Engineer: The target is a glycerol-3-phosphate responsive antiterminator from Pirellulales, possibly a single domain of it. Its sequence is: MPRTTIDKCLRKPVIPVVWDPSKNIDALSQASMIIMQGGTLADLPRTLDRFAEQKLSPVAIFAHIDLISGLENSEAALEYLAEFNRFAGIVTVHHYLAKPARRLGLLSIVRLFLSDSRAVDRGIAVATKSQADAIEILPAVAAVKVASDLNRCGLPRIGGGLCRTEADVQEAIESGCRSVTSTRPELWALNA

The starting design, a 64-residue minibinder, is: QSKFDIFEALMSVAVQNDDIAALEQLIEKIEEYLDDDGNGDDSYEVQQLLIMAKFILKLMESMQ

This is the structural model for those sequences.
Amino acid sequence: MPRTTIDKCLRKPVIPVVWDPSKNIDALSQASMIIMQGGTLADLPRTLDRFAEQKLSPVAIFAHIDLISGLENSEAALEYLAEFNRFAGIVTVHHYLAKPARRLGLLSIVRLFLSDSRAVDRGIAVATKSQADAIEILPAVAAVKVASDLNRCGLPRIGGGLCRTEADVQEAIESGCRSVTSTRPELWALNA
Amino acid sequence: QSKFDIFEALMSVAVQNDDIAALEQLIEKIEEYLDDDGNGDDSYEVQQLLIMAKFILKLMESMQ
């Protein structure tokens, strides 16, 4: 059974993308979820101890399995992540990890790169058949430009990448994205 | 992991970090890969990734 639902994770406009939470506890505590990426397998247990901060207890943590050095894109890596008993789910470009993640009680967000409307239908079909819980579309402006095509998808949408201002975030939300991922701490303040 | 998987992950990081230099370096590595004779089954998919990387680079540069 998953720890939470995808809808609870997508209640705030910005999903912080970060490794070490220590410098940003207050801003991160206002998010509904965080994506951990950019660190290493060796550093993961120590960094997760820093997420034990009580203000961060309600915040769901997703691991971007593709972007943690030392993790393979495999069911064994998913089992390792599940054993921490802290991750709500994973982010990956590898749609085939979604079913194993579900069996392990992890939510999954499948990342899609979209450049044209033909890619949209294939990406949606793949994500849906894989039983992903949401899709993330890179760059976020692509989700805006093809929003009408995306309305056929039953999965929640997340925009990611190249959001530099509050207006960029608002445009993605207005187009139908539930949330926008960002590495920019100034945008995390929008969750307040 | 296939070369496609590695390149796609590197593209994800470059885009999320708004890192033009990293994306330029990735494009160069992809082009070197595609120039080699006898590259594997993923050459079509890697060519599509190159097209996407160049599109995104152009977008990133226009947003400066």
């Amino acid at each position: 059974m998953p720890r939470t639902t995808i809808d609870k994770c997508l209640r705030k406009p910005v999903i912080p993308v970060v490794w070490d939470p220590s410098k940003n506890i207050d801003a991160l505590s206002q998010a509904s979820m965080i994506i951990m990426q950019g660190g290493t397998l060796a550093d993961l247990p120590r960094t997760l101890d820093r997420f034990a901060e009580q203000k961060l207890s309600p915040v769901a943590i997703f691991a971007h399995i593709d972007l943690i050095s030392g993790l393979e894109n495999s069911e064994a890596a998913l089992e390792y992540l599940a054993e921490f008993n802290r991750f709500a789910g994973i982010v990956t470009v590898h749609h085939y990890l979604a079913k194993p993640a579900r069996r392990l009680g992890l939510l999954s967000i499948v990342r899609l790169f979209l450049s044209d409307s033909r890619a949209v239908d294939r990406g949606i079909a793949v994500a849906t058949k894989s039983q992903a819980d949401a899709i993330e579309i890179l760059p976020a402006v692509a989700a805006v430009k093809v929003a009408s095509d995306l309305n056929r998808c039953g999965l929640p949408r997340i925009g990611g990448g190249l959001c530099r201002t509050e207006a960029d975030v608002q445009e993605a939300i207005e187009s139908g994205c539930r949330s926008v991922t960002s590495t920019r701490p100034e945008l995390w303040a929008l969750n307040a | 992991q296939s070369k496609f998987d590695i390149f796609e992950a590197l593209m994800s990081v470059a885009v999320q970090n708004d890192d033009i230099a990293a994306l330029e370096q990735l494009i160069e590595k992809i082009e070197e890969y595609l120039d080699d004779d006898g590259n594997g089954d993923d050459s079509y998919e890697v060519q599509q990734l190159l097209i996407m990387a160049k599109f995104i680079l152009k977008l990133m540069e226009s947003m400066q």

What is the site like?

Analyst: It is mostly loops and strands. The target offers greasy side chains, including L67, V93, F113, P139 and L162, alongside polar Q37 and the arginines R111, R164 and R184. The binder meets them with its first and third helices and the loop carrying its D18. Every structure and binding effect here is inferred by computation, not observed. Each mutant is compared with the incumbent, the best design so far.

Engineer: Take Q1H, M52L and M60Q in the binder. Q1 has no steady contact, M52 rests on the target's F113, L114 and S115, and M60 on its L162.

Analyst: The combination is predicted to be harmful, and no reliable bound arrangement emerges. Reshaping one hydrophobic contact while making another polar may be responsible, but the replacements cannot be separated.

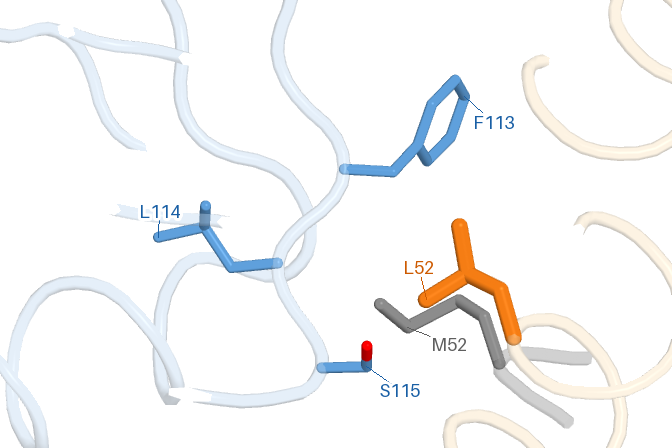
M52L beside the target's F113, L114 and S115, with the old side chain gray, the new one orange and target residues blue. Here and below, any dashes link polar atoms that lie close in one sampled model; the discussion ignores those that don't recur across predictions.

Engineer: What about A9K, Q16N and N17H? A9 grazes the target's D66 and L67, and N17 its T183. Q16 hydrogen-bonds to the target's Q37 and R111, with a backbone hydrogen bond to T183.

Analyst: These are predicted to diminish binding, and the binder's placement becomes uncertain. Asparagine may fall short of glutamine's partners, though either other replacement could be to blame.

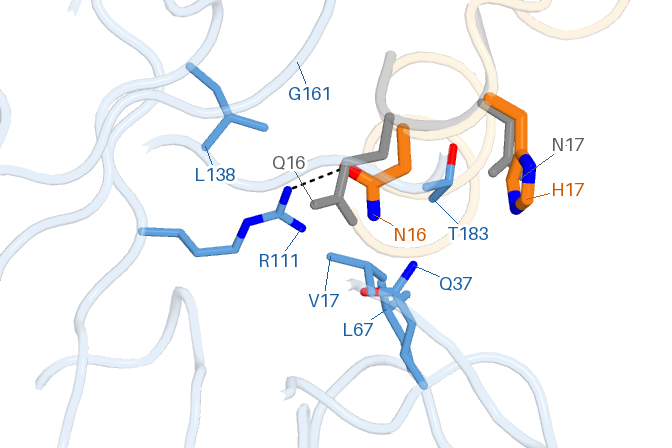
Q16N and N17H near the target's Q37, R111 and T183.

Engineer: And E8P, M11L and Q16F? E8 lies against the target's V93 and F113, M11 against F113, and Q16 makes those hydrogen bonds.

Analyst: Together they are predicted to be harmless, with no gain either. P8 keeps V93, L11 keeps F113, and F16 nestles among the target's R111, L138, G160, T181 and T183. New packing may offset the lost hydrogen bonds. The starting design stays.

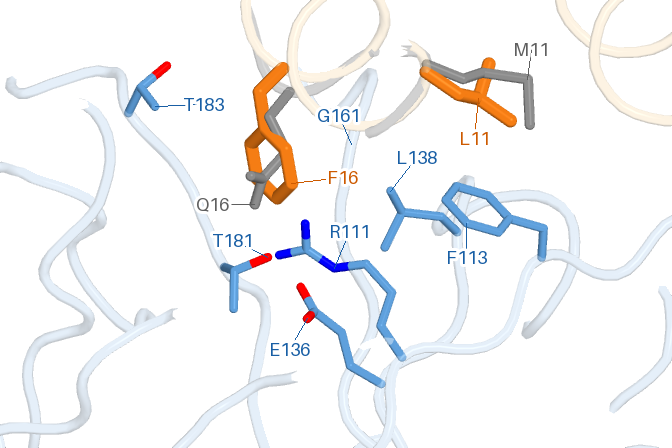
Q16F and M11L with the target's R111, F113, L138 and T183.

Engineer: Suppose Q1N comes alone, at the binder's tip, where glutamine holds nothing steadily.

Analyst: It is predicted to be harmless, leaving binding about level, and is not kept. N1 hydrogen-bonds to the backbone of the target's L71, but a bond from a flexible chain end probably adds little.

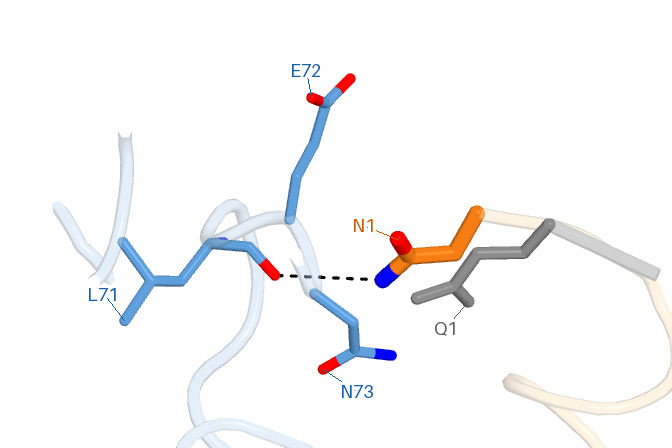
Q1N near the target's L71, E72 and N73.

Engineer: What does Q16D do? The glutamine bonds to the target's Q37, R111 and T183.

Analyst: It is predicted to boost binding greatly, and this mutant becomes the incumbent. D16 keeps the bonds to Q37 and T183 and forms a salt bridge with R111. Pairing a short carboxylate with that positive charge is the likely benefit. The binder's S12 also settles on the target's L67, and its V15 and I56 on F113, while E8 leaves F113 and V15 leaves L162.

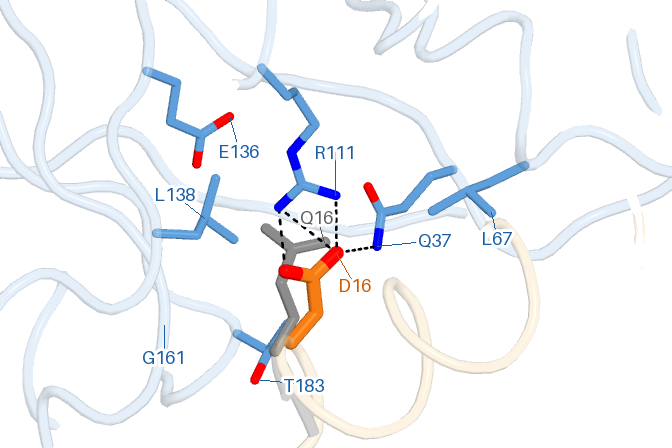
Q16D with the target's Q37, R111 and T183.

Engineer: With D16 in place, consider Y44I, Q48D and F55L. Y44 and Q48 have no lasting contact, while F55 leans on the target's S115.

Analyst: The set is predicted to be very harmful, leaving no dependable docked structure. Losing the ring at 55 could matter, as could disturbing the binder's third helix, but neither is isolated.

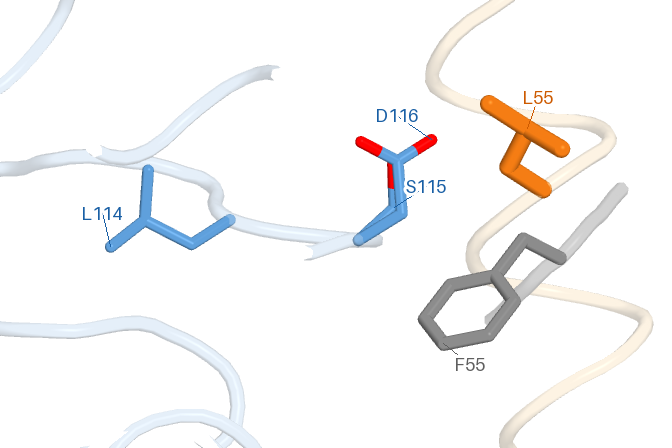
F55L beside the target's L114, S115 and D116.

Engineer: How about E8L, D18F and F55H? E8 touches the target's V93 and F55 its S115. D18 touches L162 and forms salt bridges with R164 and R184.

Analyst: They are predicted to diminish binding sharply. L8 adds F113 and H55 hydrogen-bonds to S115, but F18 merely lies against L162 and R164. The binder's D16 also loses its backbone bond to T183. The missing salt bridges are a plausible cause, since phenylalanine cannot balance the arginines' charge.

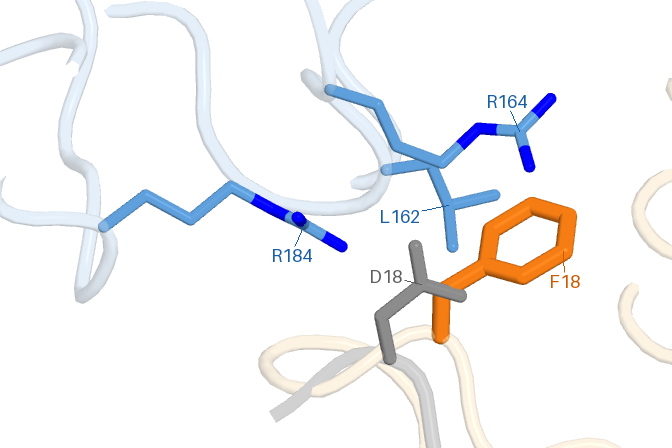
D18F with the target's L162, R164 and R184.

Engineer: Take E8K by itself, reversing the charge that sits against the target's V93.

Analyst: That is predicted to be strongly harmful. K8 hydrogen-bonds to V93's backbone and reaches F113, yet the binder's D16 loses Q37, its S12 leaves L67 and its V15 leaves F113. A positive charge may suit this arginine-bearing surface poorly and shift the first helix.

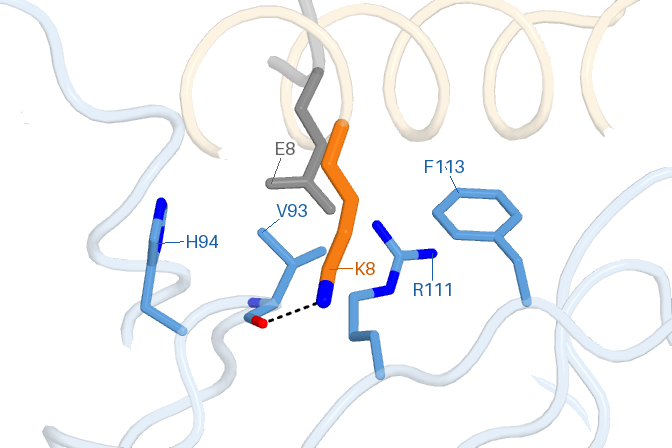
E8K with the target's V93, H94, R111 and F113.

Engineer: What of M52V? The methionine spans the target's F113, L114 and S115.

Analyst: This replacement is predicted to diminish binding. V52 reaches only F113, and the binder's L59 slips off the target's P139 and L162 as its F55 and I56 move onto P139. Valine seems too short to cover the patch, and its branching is less favorable in a helix.

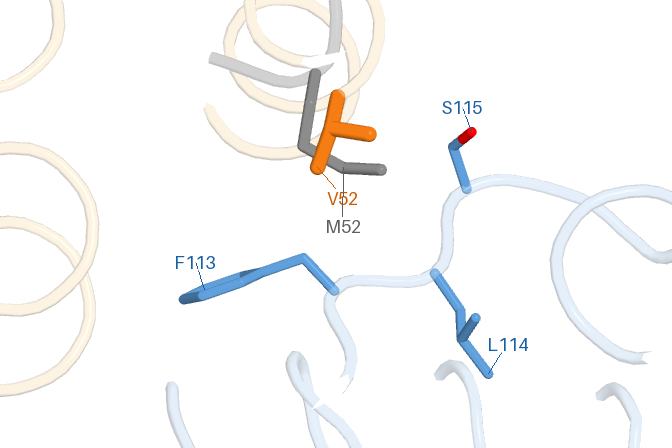
M52V against the target's F113, L114 and S115.

Engineer: Now E8S, M11F and L59K. E8 meets the target's V93, M11 its F113, and L59 its P139 and L162.

Analyst: This mutant is predicted to be very harmful. S8 only brushes V93, F11 stays on F113, and K59 finds no steady partner. The binder's V15 and I56 also leave F113. Charged lysine is probably a poor substitute on leucine's greasy patch, though its share of the loss is unknown.

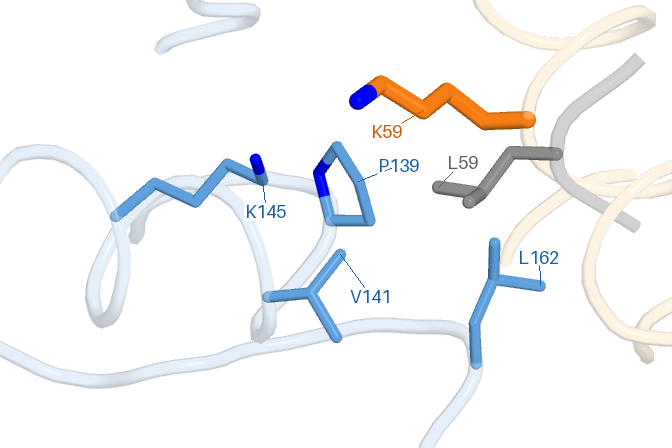
L59K near the target's P139, V141, K145 and L162.

Engineer: And V13T, D16L and L59Y? V13 rests on the target's L67, D16 bonds to Q37, R111 and T183, and L59 covers P139 and L162.

Analyst: Together they are predicted to diminish binding severely. T13 hardly reaches L67, L16 retains only the backbone bond to T183, and Y59 sits on V141 and L162. Given the gain from aspartate alone, removing the salt bridge likely contributes.

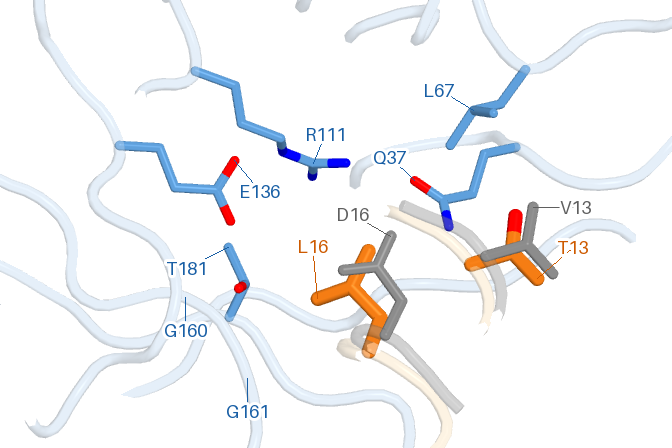
D16L and V13T with the target's Q37, L67 and R111.

Engineer: What happens with D5E? The aspartate just skims the target's H94.

Analyst: It is predicted to be highly harmful. E5 presses on H94 and hydrogen-bonds to the target's Y96, but the binder's S12 loses L67, V15 loses F113, and M60 loses a backbone bond to R164. The longer side chain may draw the binder out of position, though the contacts do not fully explain so large an effect.

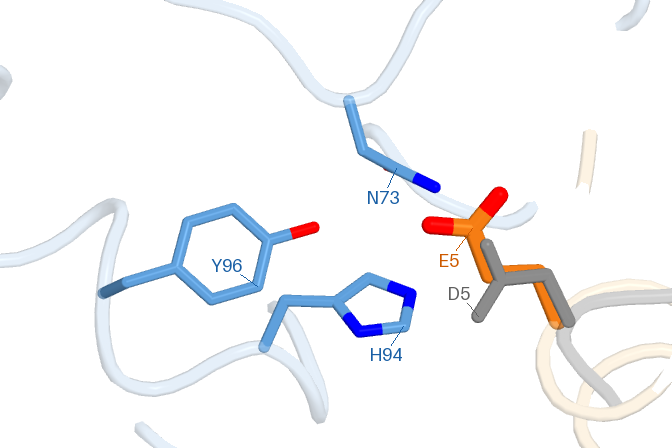
D5E with the target's N73, H94 and Y96.

Engineer: Consider M11F, S12W and D16N. M11 contacts the target's F113, S12 its L67, and D16 its Q37, R111 and T183.

Analyst: The trio is predicted to diminish binding greatly, and no convincing complex forms. Asparagine lacks the charge to pair with R111, and tryptophan may crowd serine's small space. Either could contribute.

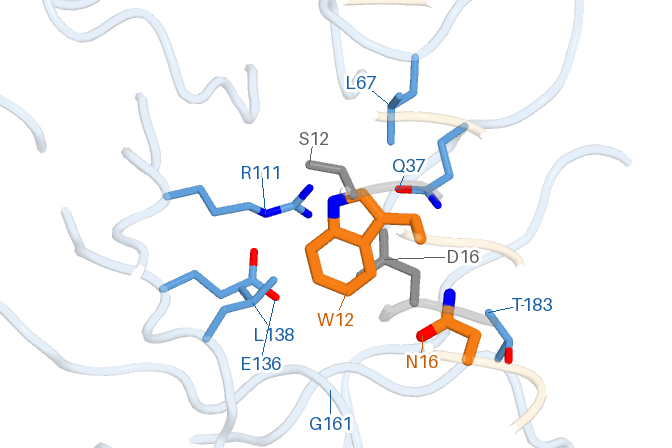
S12W and D16N near the target's Q37, L67 and R111.

Engineer: How does D18E fare? D18 touches the target's L162 and pairs with both R164 and R184.

Analyst: Although the charge is unchanged, it is predicted to be very harmful. E18 keeps L162 and the salt bridge to R184, but now only packs against R164. The binder's M60 loses its backbone bond to R164, and S12 leaves L67. Aspartate's length apparently positions the charge to serve both arginines.

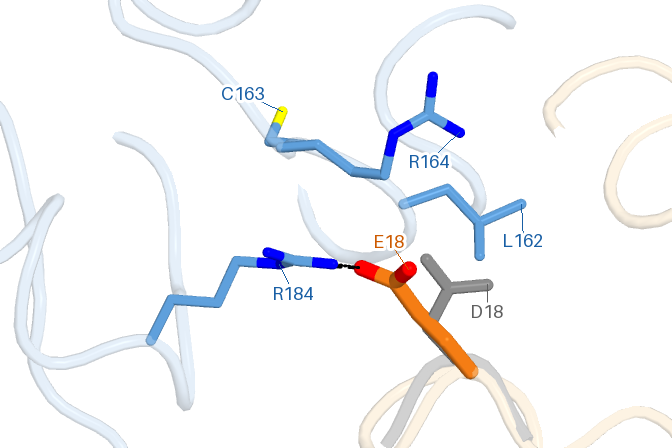
D18E with the target's L162, R164 and R184.

Engineer: What about S12G, F55Y and L59Q? S12 sits on the target's L67, F55 on S115, and L59 on P139 and L162.

Analyst: These are predicted to diminish binding substantially. Y55 keeps S115 and adds P139, but G12 only faintly meets R111, F113 and L138, and Q59 scarcely reaches V141 and L162. Thinner packing and glycine's tendency to loosen helices are both possible causes.

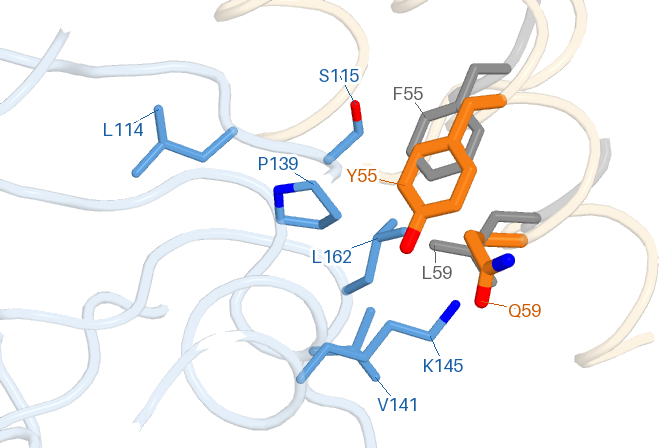
F55Y and L59Q with the target's S115, P139, V141 and L162.

Engineer: Suppose D5E, D16E and L59E come together. D5 skims the target's H94, D16 bonds to Q37, R111 and T183, and L59 lies on P139 and L162.

Analyst: The mutant is predicted to be severely harmful, with no trustworthy placement on the target. D5E is already costly alone and E59 would bring charge to a hydrophobic patch, so this says little about glutamate at 16.

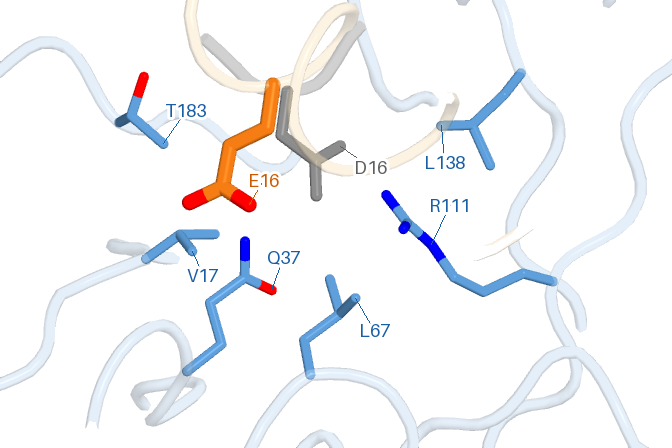
D16E, laid onto the earlier design's pose, near the target's Q37, R111 and T183.

Engineer: And Q1M, Y44I and I51N? None of the old residues touches the target consistently.

Analyst: The combination is predicted to be helpful, and it becomes the incumbent, with D16 retained. The new residues make no steady contact either, so the interface does not explain the gain. An effect on the binder's own fold is possible, but no single replacement can be credited.

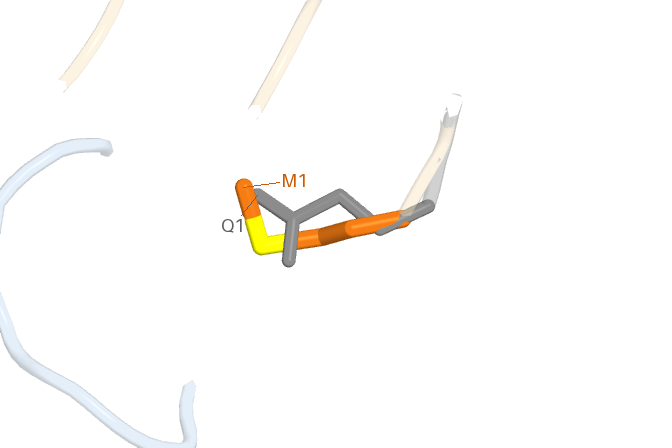
Q1M, with no target residue close enough to be drawn.

Engineer: On that background, what does M52V do? The methionine still covers the target's F113, L114 and S115.

Analyst: Once more it is predicted to be harmful. V52 holds only F113, while the binder's I56 picks up the target's P139. The repeated result supports the idea that this position needs reach.

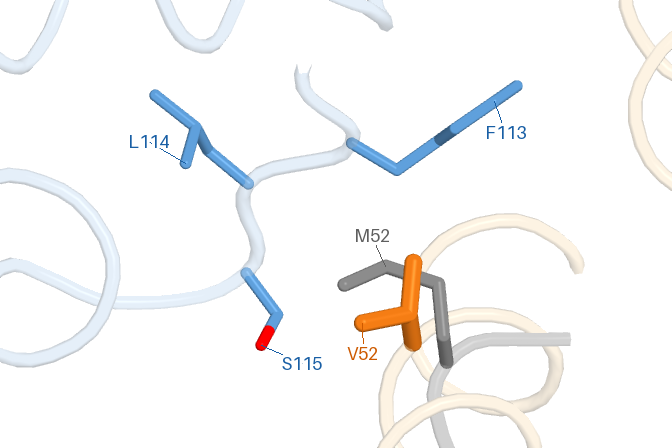
M52V beside the target's F113, L114 and S115.

Engineer: Which design is best overall?

Analyst: The one carrying Q1M, Q16D, Y44I and I51N. Its interface is confidently modelled, and it is predicted to bind far better than the start: MSKFDIFEALMSVAVDNDDIAALEQLIEKIEEYLDDDGNGDDSIEVQQLLNMAKFILKLMESMQ

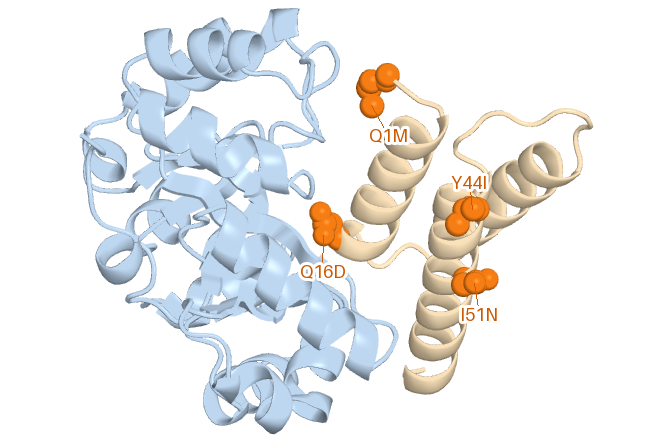
The whole final complex, with the target pale blue, the binder pale orange and side chains that differ from the start as orange spheres.

Engineer: So what does this target want from a binder?

Analyst: The predictions favor short acidic side chains facing its arginines: the binder's D16 at the target's R111 and Q37, and its D18 between R164 and R184. At 18, even glutamate is a poor substitute.

They also favor hydrophobic cover around those charges. The binder's M11, V15 and I56 gather on the target's F113, and its long M52 extends to L114 and S115, where F55 also rests. Its S12 and V13 meet L67, while L59, M60 and M63 cover L162, with L59 reaching P139 and V141.

They disfavor lysine at binder position 8, glutamate at 5 and valine at 52. Polar or charged residues at 59 and tryptophan or glycine at 12 look risky too, though they appear only alongside other replacements. An added contact at the edge is predicted to be worth little when it unsettles the central packing and salt bridges.